# Shaping a minibinder to a helical face of a Reichenbachiella protein

This site, on a methyl-accepting transducer domain-containing protein from Reichenbachiella, is a long helical surface where nonpolar side chains lie among polar and charged ones. A binder has to cover the greasy patches without crowding them or burying polar groups that lack a partner. Our starting point is a three-helix minibinder of 63 residues.

Target sequence: MTIRDKLNTVISSMSDFSRQTNMVAINAAIHAGKLTGREAAPFMVLSREIQNMSARSMDKLEELDRLVGDIGEVSRLINQTGRQRMLLMKMVNASLMNDTTQVAVAVSAFSDSMVQIQRASINSVRCEQVIHSIRELWDELQSDMSGMAPEEMNGRVLHMIDLINDLLREYEKFAGQ

Starting binder: MIIKKIIEIVEFLRENNEEQIKALKKVKKKIKGESLKEKLEKLLKKFDGSEFDEFFKKFIEEL

In silico complex, binder last:
């Protein structure tokens, strides 16, 4: 059972508890409305307290649900960012083999990966800065690529990989160690 | 950061659950209607207990 599955179980169980508890509190408040004022006041206070606690639980459960989504997105970004290094090395290798078709395939795959990473809603300002740096280097490499010696391409790619490693570290830090 | 926030929320939910159970027990002592009392007893049996606490402890441990 994954951590995501366990979290969904907690969310489901606690949501059920919060809903049922809130209904009991509401019914207790209705019941107290039929009592004398002296007996009713403590019931009304307890009922209100329980309803408030239920509301706070539901708010936290909504936040937890969003975090479950975020951890899934971050995991996908970590995998995607890690794959980027492989795509760049495939590009360099294809260039060394004079395989222009495989260079084009790798270029297309890396460019698509950059779009997906850039679009992710969870990117911090720091992540956006690193992504911007990677895109600048990528744009320059693509502009210069025609006629570029594979050795020069490799040097540029290694510099990009350093930045991709920085991005990967940011995502791993965001996930929480 | 996400994992830390998740742990904090789970711990909050556990603490809040304990307080809700305490409050429900106070209501149970004061309630006279059998239908509401029966619903309250079912709720307490389901959520008041070491099994629920143990679930939270195991969950925190695995994070």
């Amino acid at each position: 059972m994954t951590i995501r599955d366990k979290l969904n179980t907690v969310i489901s169980s606690m949501s059920d508890f919060s809903r049922q508890t809130n209904m009991v509190a509401i019914n207790a408040a209705i019941h107290a409305g039929k009592l004398t004022g002296r007996e009713a006041a403590p019931f009304m206070v307890l009922s209100r307290e329980i309803q408030n606690m239920s509301a706070r639980s539901m708010d936290k459960l909504e936040e937890l649900d969003r975090l479950v989504g975020d951890i899934g997105e971050v995991s996908r970004l970590i995998n995607q960012t890690g794959r980027q290094r492989m795509l760049l090395m495939k590009m360099v290798n294809a260039s060394l083999m004079n395989d222009t078709t495989q260079v084009a395939v790798a270029v297309s795959a890396f460019s698509d990966s950059m779009v997906q990473i850039q679009r992710a809603s969870i990117n911090s300002v720091r992540c956006e800065q690193v992504i911007h740096s990677i895109r600048e280097l990528w744009d320059e490499l693509q502009s210069d690529m025609s006629g570029m010696a594979p050795e020069e391409m490799n040097g540029r790619v290694l510099h990009m990989i350093d930045l991709i490693n920085d991005l990967l570290r940011e995502y791993e830090k965001f996930a929480g160690q | 950061m996400i994992i830390k926030k998740i742990i904090e929320i789970v711990e909050f939910l556990r603490e809040n659950n304990e307080e809700q159970i305490k409050a429900l027990k106070k209501v149970k002592k004061k309630i006279k209607g059998e239908s509401l009392k029966e619903k309250l007893e079912k709720l307490l049996k389901k959520f008041d207990g070491s099994e629920f606490d143990e679930f939270f402890k195991k969950f925190i441990e695995e994070l």

All structures and binding effects here come from computation, not experiment. Each variant is compared with the reference, the best design so far. Mutations are always in the binder, and the target's residues are labeled as such.

1. I2Y with V27T is predicted to weaken binding greatly. In helix 1, I2 packs against target L67, D70, I71, F174 and A175, and its backbone hydrogen-bonds to target F174. Tyrosine adds a hydrogen bond to target D70 but loses F174 and A175, while binder I3 also loses its hold. Farther along, the more polar T27 only grazes target L46, which valine packed against.

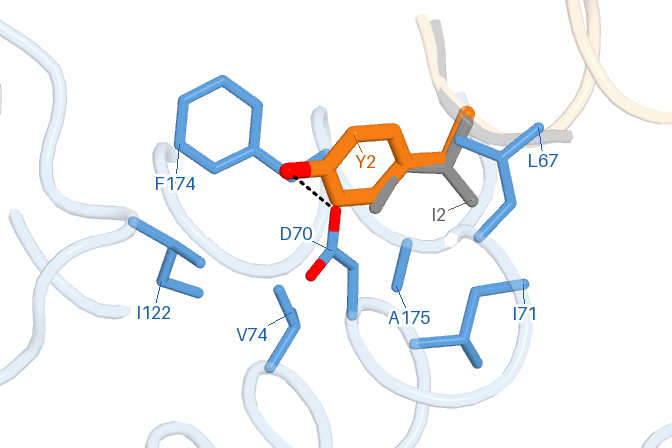
I2Y near target L67, D70, I71 and F174, with the old side chain gray, the new one orange and target residues blue. Only one of the repeated predictions is pictured each time, with dashes for its possible hydrogen bonds; the discussion ignores those that don't recur across predictions.

2. Q20Y with L63I is computed to be strongly unfavorable. Binder Q20, midway along helix 1, lies against target F17 and M53 and hydrogen-bonds to S54. Tyrosine makes new hydrogen bonds, including one to target S57, but binder N17 and L24 each lose some packing, suggesting that the ring crowds its neighbors. At the binder's end, I63 gives up leucine's contact with target I3.

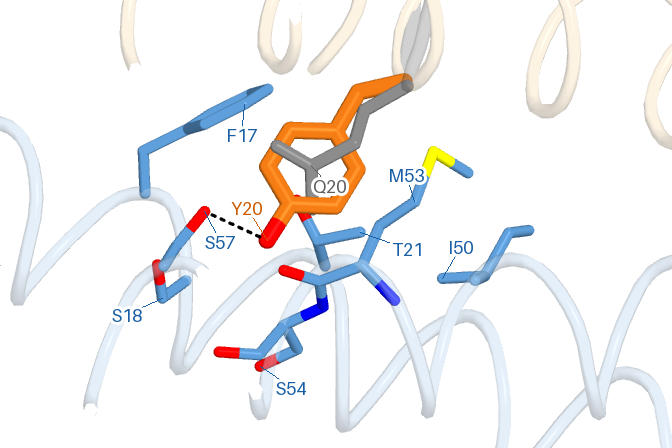
Q20Y with target F17, T21, M53, S54 and S57.

3. Combining N17F, E19L and L24K is predicted to weaken binding severely. No reliable complex emerges, so only the old contacts offer clues. N17 sat against target M14 and F17, E19 skimmed target M53, and L24 covered target F17, T21 and V24. A charge on that largely nonpolar patch is a plausible cost, as is a ring replacing the small asparagine.

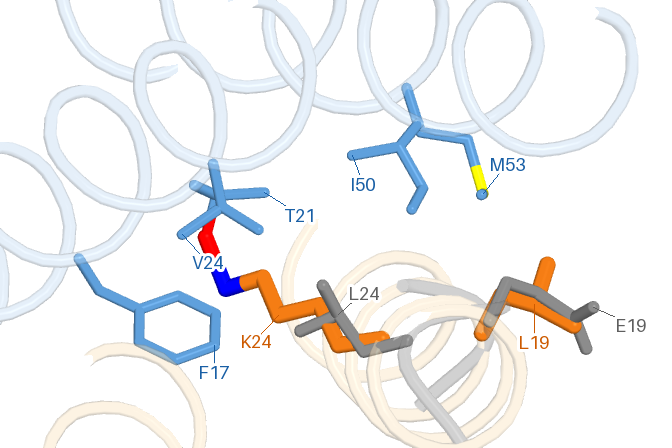
L24K and E19L with target F17, T21, V24 and M53.

4. K46N, F47I and F59M together are computed to be unfavorable. In helix 2, asparagine removes the salt bridge from K46 to target D16, while I47 still reaches target F17. In helix 3, M59 keeps target L7 and trades K6 for V10. The lost charge pair or the loss of either aromatic ring could be responsible.

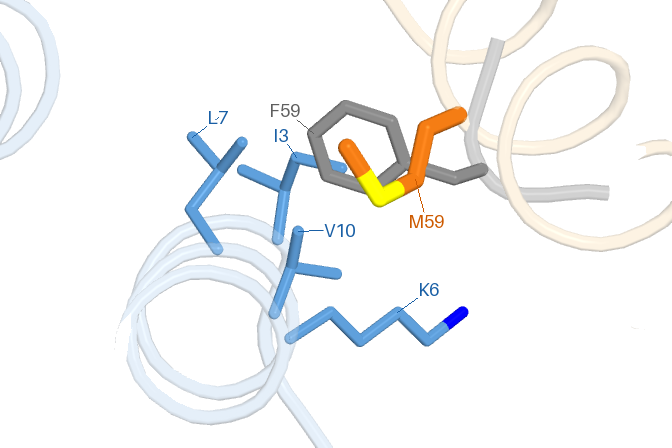
F59M with target K6, L7 and V10.

5. The variant with L13F, A23G and E62R is predicted to weaken binding. F13 keeps leucine's contacts with target S57 and L61 and adds M14 and K60. G23, however, loosens the packing on target I50, and glycine generally destabilizes helices. R62 replaces a salt bridge to target K6 with neighboring positive charges. These costs may outweigh anything the ring adds.

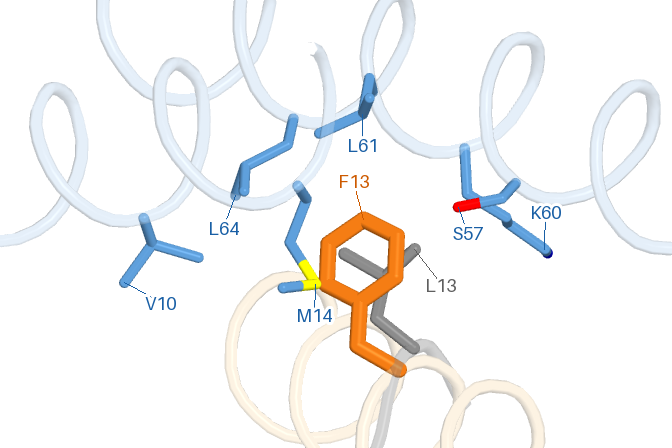
L13F with target M14, S57, K60 and L61.

6. Pairing I2Y with K26I is computed to be unfavorable. I26 rests on target L46 just as lysine did. Y2 hydrogen-bonds to target D70 and forms a backbone bond with Q177 in place of F174, while binder I3 again loses target I71 and A175. The recurring disturbance suggests that tyrosine fits poorly beside the target's C-terminus.

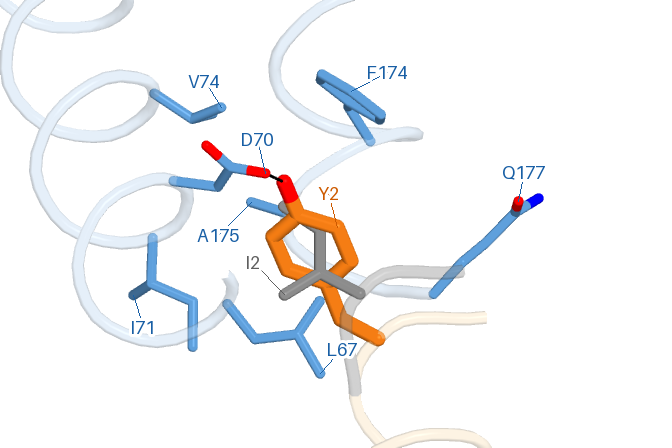
I2Y with target D70, I71, F174, A175 and Q177.

7. With I3F, I9M and I31F, binding is predicted to weaken sharply. The model cannot place this binder with confidence. Previously, I3 touched target I71 and A175, I9 lay across target K60, E63 and L64, and I31, in a loop, met target F43. All the replacements are nonpolar, so shape may be the problem, but no single mutation can be blamed.

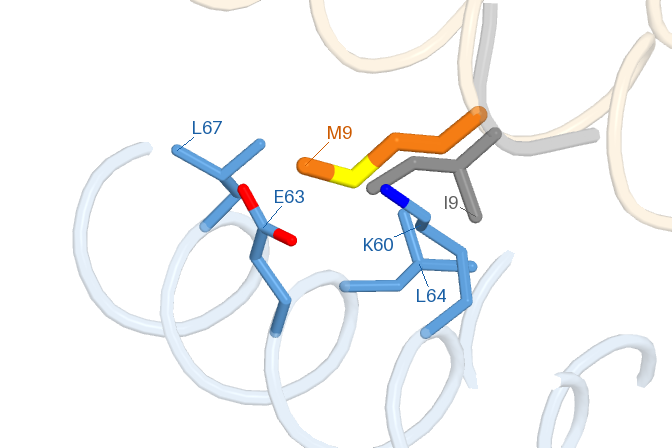
I9M with target K60, E63 and L64.

8. F12L with F59I leaves predicted binding about the same. Leucine barely reaches target K60, whereas F12 lay along both K60 and R56. I59 retains target K6 and L7 and adds V10. Binder N16 also loses its hydrogen bonds. Either these losses matter little or gains elsewhere offset them, and the starting design remains the reference.

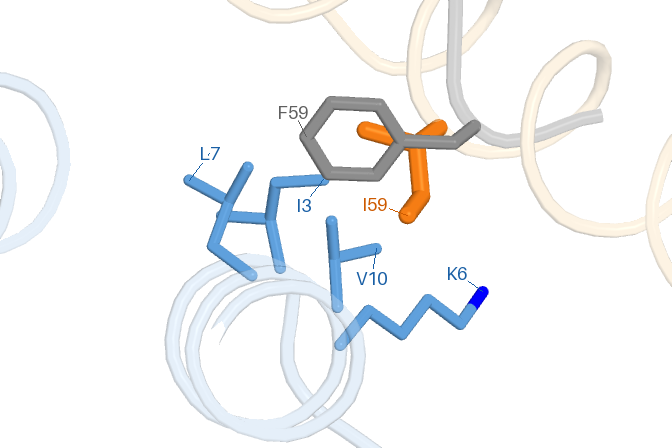
F59I with target K6, L7 and V10.

9. L13K, N17Y and L43I in combination are computed to be highly unfavorable. No dependable binding pose is found. L13 had packed against target S57 and L61, N17 against target M14 and F17, and L43 against target F17 and Q20. As in variant 3, a charge replaces an interface leucine and a ring enters position 17, and either could disrupt the fit.

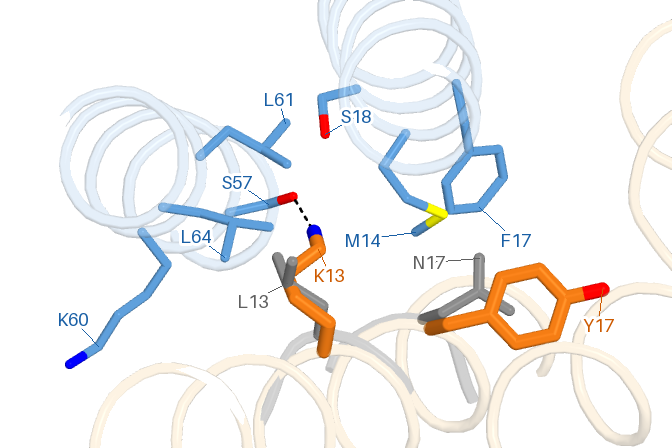
L13K and N17Y with target M14, F17, S57 and L61.

10. M1S with I2L is computed to be roughly neutral and is not kept. Both methionine and serine merely brush the target's C-terminal residues. L2 loses target L67 but preserves the other packing and the backbone bond to F174. Leucine appears close enough to isoleucine to hold this end in place.

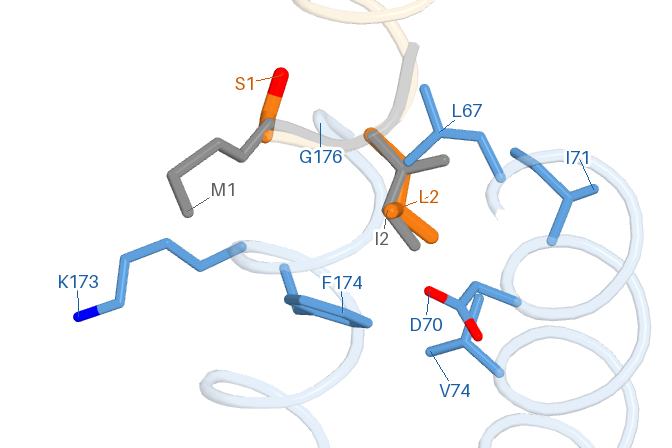
I2L and M1S with target L67, D70, I71 and F174.

11. Q20W with L43T is predicted to weaken binding substantially. Tryptophan spreads onto target S18 and S57 but lacks glutamine's hydrogen bond to S54, and binder N17 loses target M14 and F17. This echoes the apparent crowding by tyrosine. In helix 2, the smaller T43 keeps target F17 but no longer reaches target Q20.

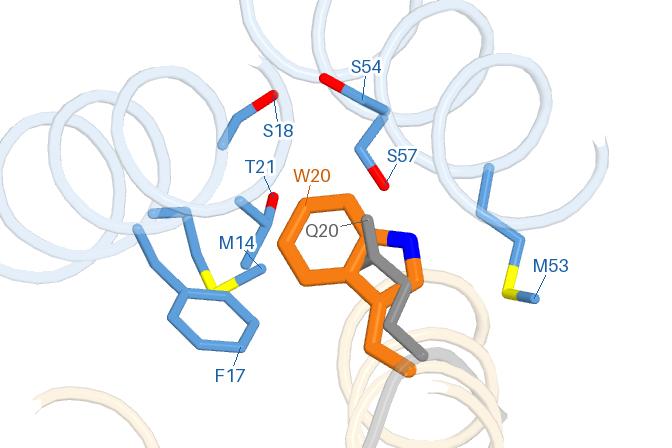
Q20W with target F17, S18, M53, S54 and S57.

12. A23L, G33P and L43I together are predicted to strengthen binding. L23 extends alanine's contact with target I50 to E49. In the loop, P33 meets target H31, where glycine had no lasting contact. I43 keeps target F17 and Q20 and adds V24. Wider nonpolar coverage and a stiffer loop may both help, though their shares cannot be separated. All three mutations enter the new reference.

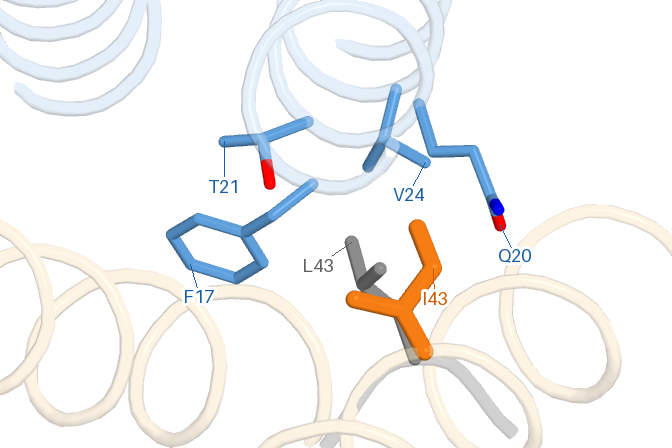
L43I with target F17, Q20 and V24.

13. Adding V10L and Q20L is computed to be favorable. Binder V10 hardly reached target L7, and the longer leucine packs against it. L20 gives up hydrogen bonds to target S54 and the I50 backbone, and nestles among target F17, I50 and M53. That nonpolar cluster seems to suit a side chain without the bulk of tyrosine or tryptophan. Both mutations are carried forward in the reference.

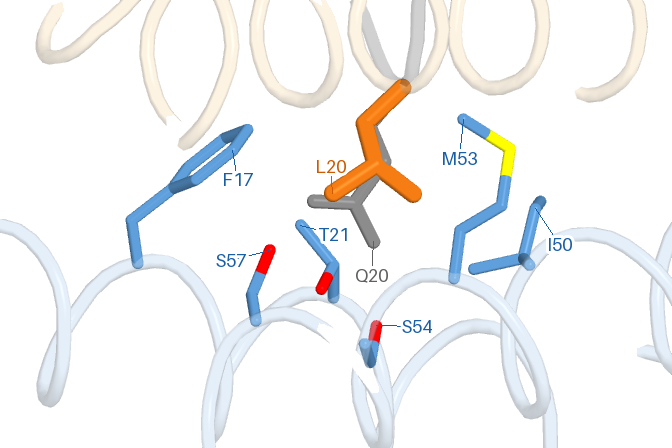
Q20L with target F17, I50, M53 and S54.

14. I2L with L24Q is predicted to weaken binding markedly. L2 loses target L67, as it did in neutral variant 10, so suspicion falls on position 24. Glutamine hydrogen-bonds to target T21 but abandons leucine's packing on F17. Binder I21 also leaves that ring, and binder K46 loses its salt bridge. The new hydrogen bond seems poor compensation for uncovering an aromatic side chain.

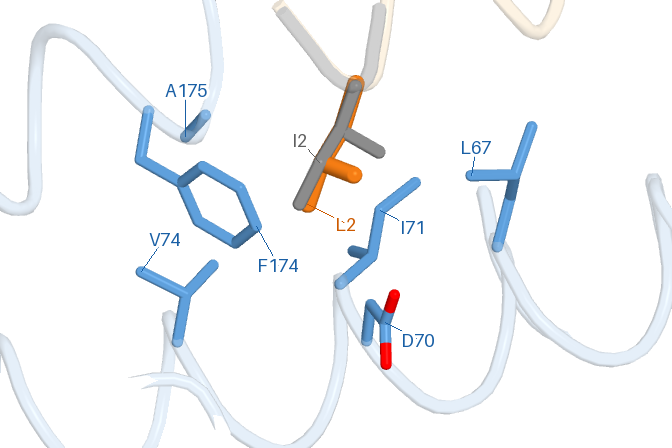
I2L with target L67, D70, I71 and F174.

15. I2L with N16A makes little difference to predicted binding, so the reference stands. L2 behaves as before, which further implicates L24Q in the previous variant. Alanine still touches target M53 but cannot make the hydrogen bonds from N16 to target S57 and the M53 backbone. As in variant 8, those bonds appear dispensable, perhaps because water serves their partners equally well.

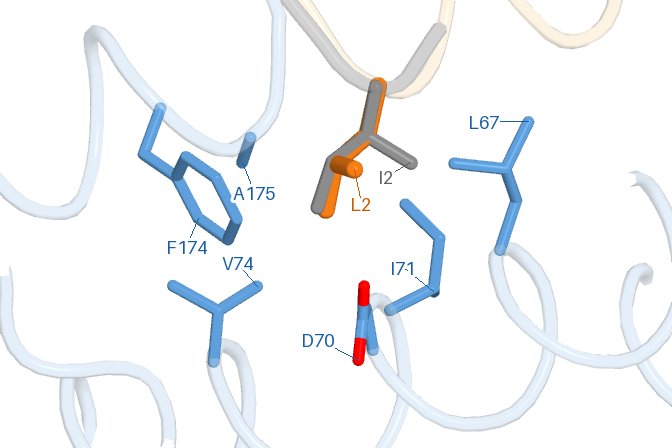
I2L with target L67, I71, F174 and A175.

16. L24M with F47P is computed to be unfavorable. Methionine keeps target T21 but loses F17, despite being nonpolar. Proline gives up the packing of F47 on target D16 and F17, only grazes S13, and may distort helix 2. With binder I21 also losing contact, poorer coverage of target F17 is a likely explanation.

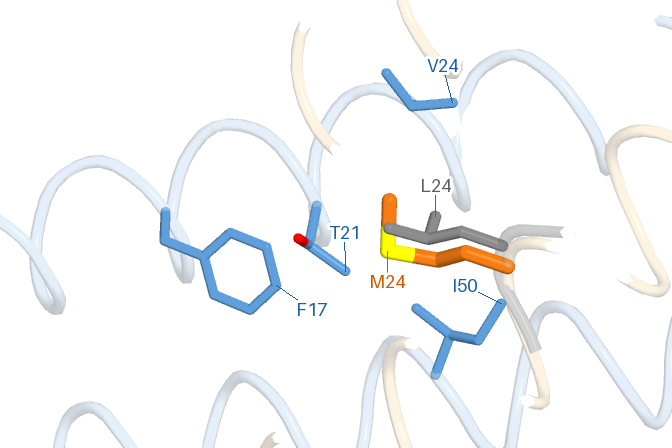
L24M with target F17, T21 and V24.

17. For M1S with I9V, predicted binding is essentially unchanged, and neither is retained. Position 1 stays at the fringe of the interface. Valine packs against target K60, E63 and L64 just as isoleucine does, suggesting that a slightly shorter branched side chain suffices here.

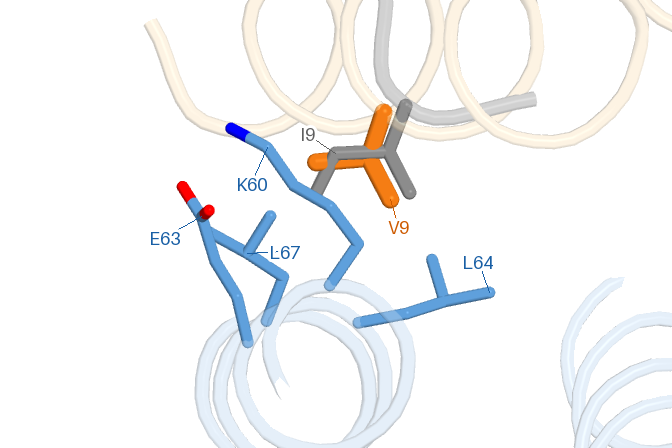
I9V with target K60, E63 and L64.

18. The set K5A, I6F and E62I is predicted to weaken binding drastically. No credible pose remains to inspect. In the reference, K5 leans on target L67, I6 fits among target L7, L64, L67 and I71, and E62 pairs with target K6. A ring may overfill the space around position 6, while the other mutations shorten a packing side chain and remove a salt bridge.

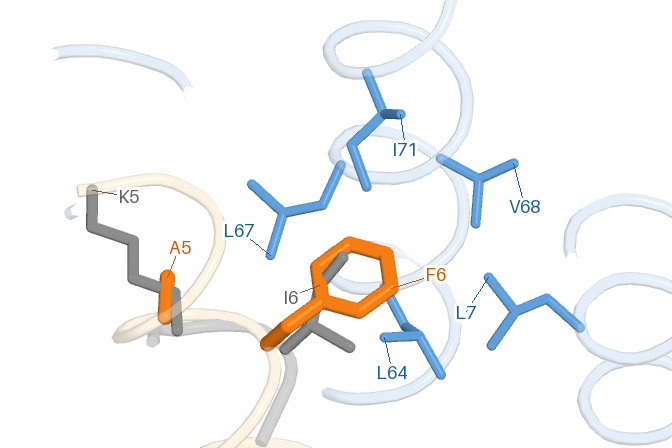
I6F and K5A with target L7, L64, L67 and I71.

19. M1Y, L20W and F47S together are computed to be very unfavorable. Y1 gains packing on target F174 and backbone bonds to K173 and F174. W20 leaves target I50 and reaches S18, S54 and S57, while binder N17 and I21 lose target F17. S47 still touches that ring but loses target D16. Crowding at position 20 and thinner packing at 47 plausibly outweigh the terminal gains.

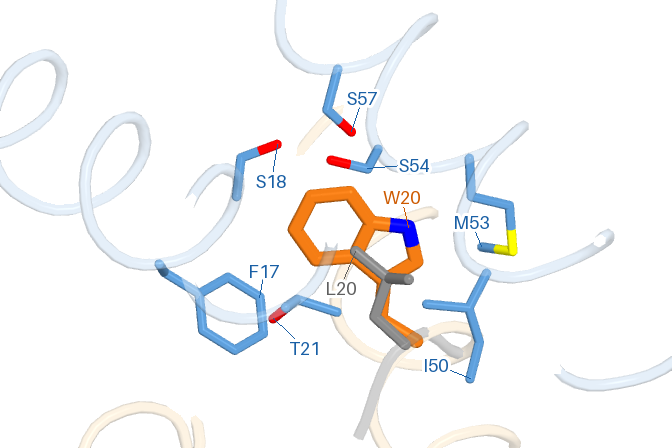
L20W with target F17, S18, I50, M53 and S57.

The best design overall is variant 13, carrying V10L, Q20L, A23L, G33P and L43I. It is predicted to bind more strongly than the starting design, and its interface is modeled with confidence.

Final binder: MIIKKIIEILEFLRENNEELIKLLKKVKKKIKPESLKEKLEKILKKFDGSEFDEFFKKFIEEL

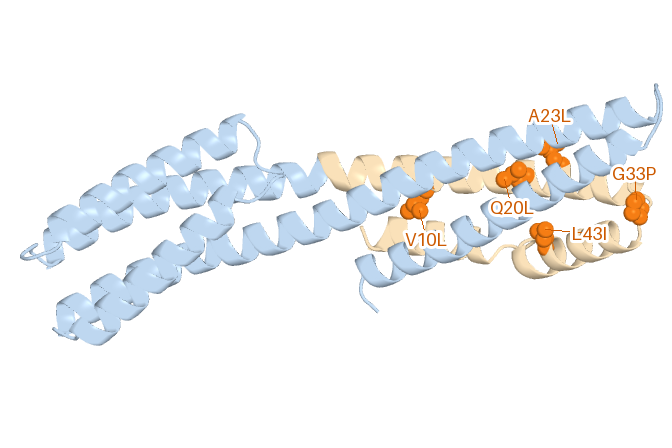
The final complex, with the target pale blue, the binder pale orange and side chains that differ from the start as orange spheres.

For this target, the predictions favor a long stripe of medium-sized aliphatic side chains on helix 1. Isoleucine or leucine suits binder position 2, with its backbone bonded to target F174. Binder I6 and L10 cover target L7, isoleucine or valine at 9 meets target L64, and binder L13 meets target L61. In the middle, target F17 is surrounded by binder N17, L20, I21, L24, I43 and F47, while binder L23 covers target I50 and P33 meets target H31. Binder position 59 appears to accept phenylalanine or isoleucine against target L7.

The predictions also favor keeping the salt bridges from binder K46 to target D16 and from binder E62 to target K6, whereas the hydrogen bonds of binder N16 seem optional. They argue against large rings at binder positions 2 and 20, and against replacing L24 or F47. More tentatively, they disfavor rings at 6 and 17 and a charge at 13. Because mutations came in groups, these preferences are inferences, but the pattern is that close nonpolar fit counts for more than extra bulk or added hydrogen bonds.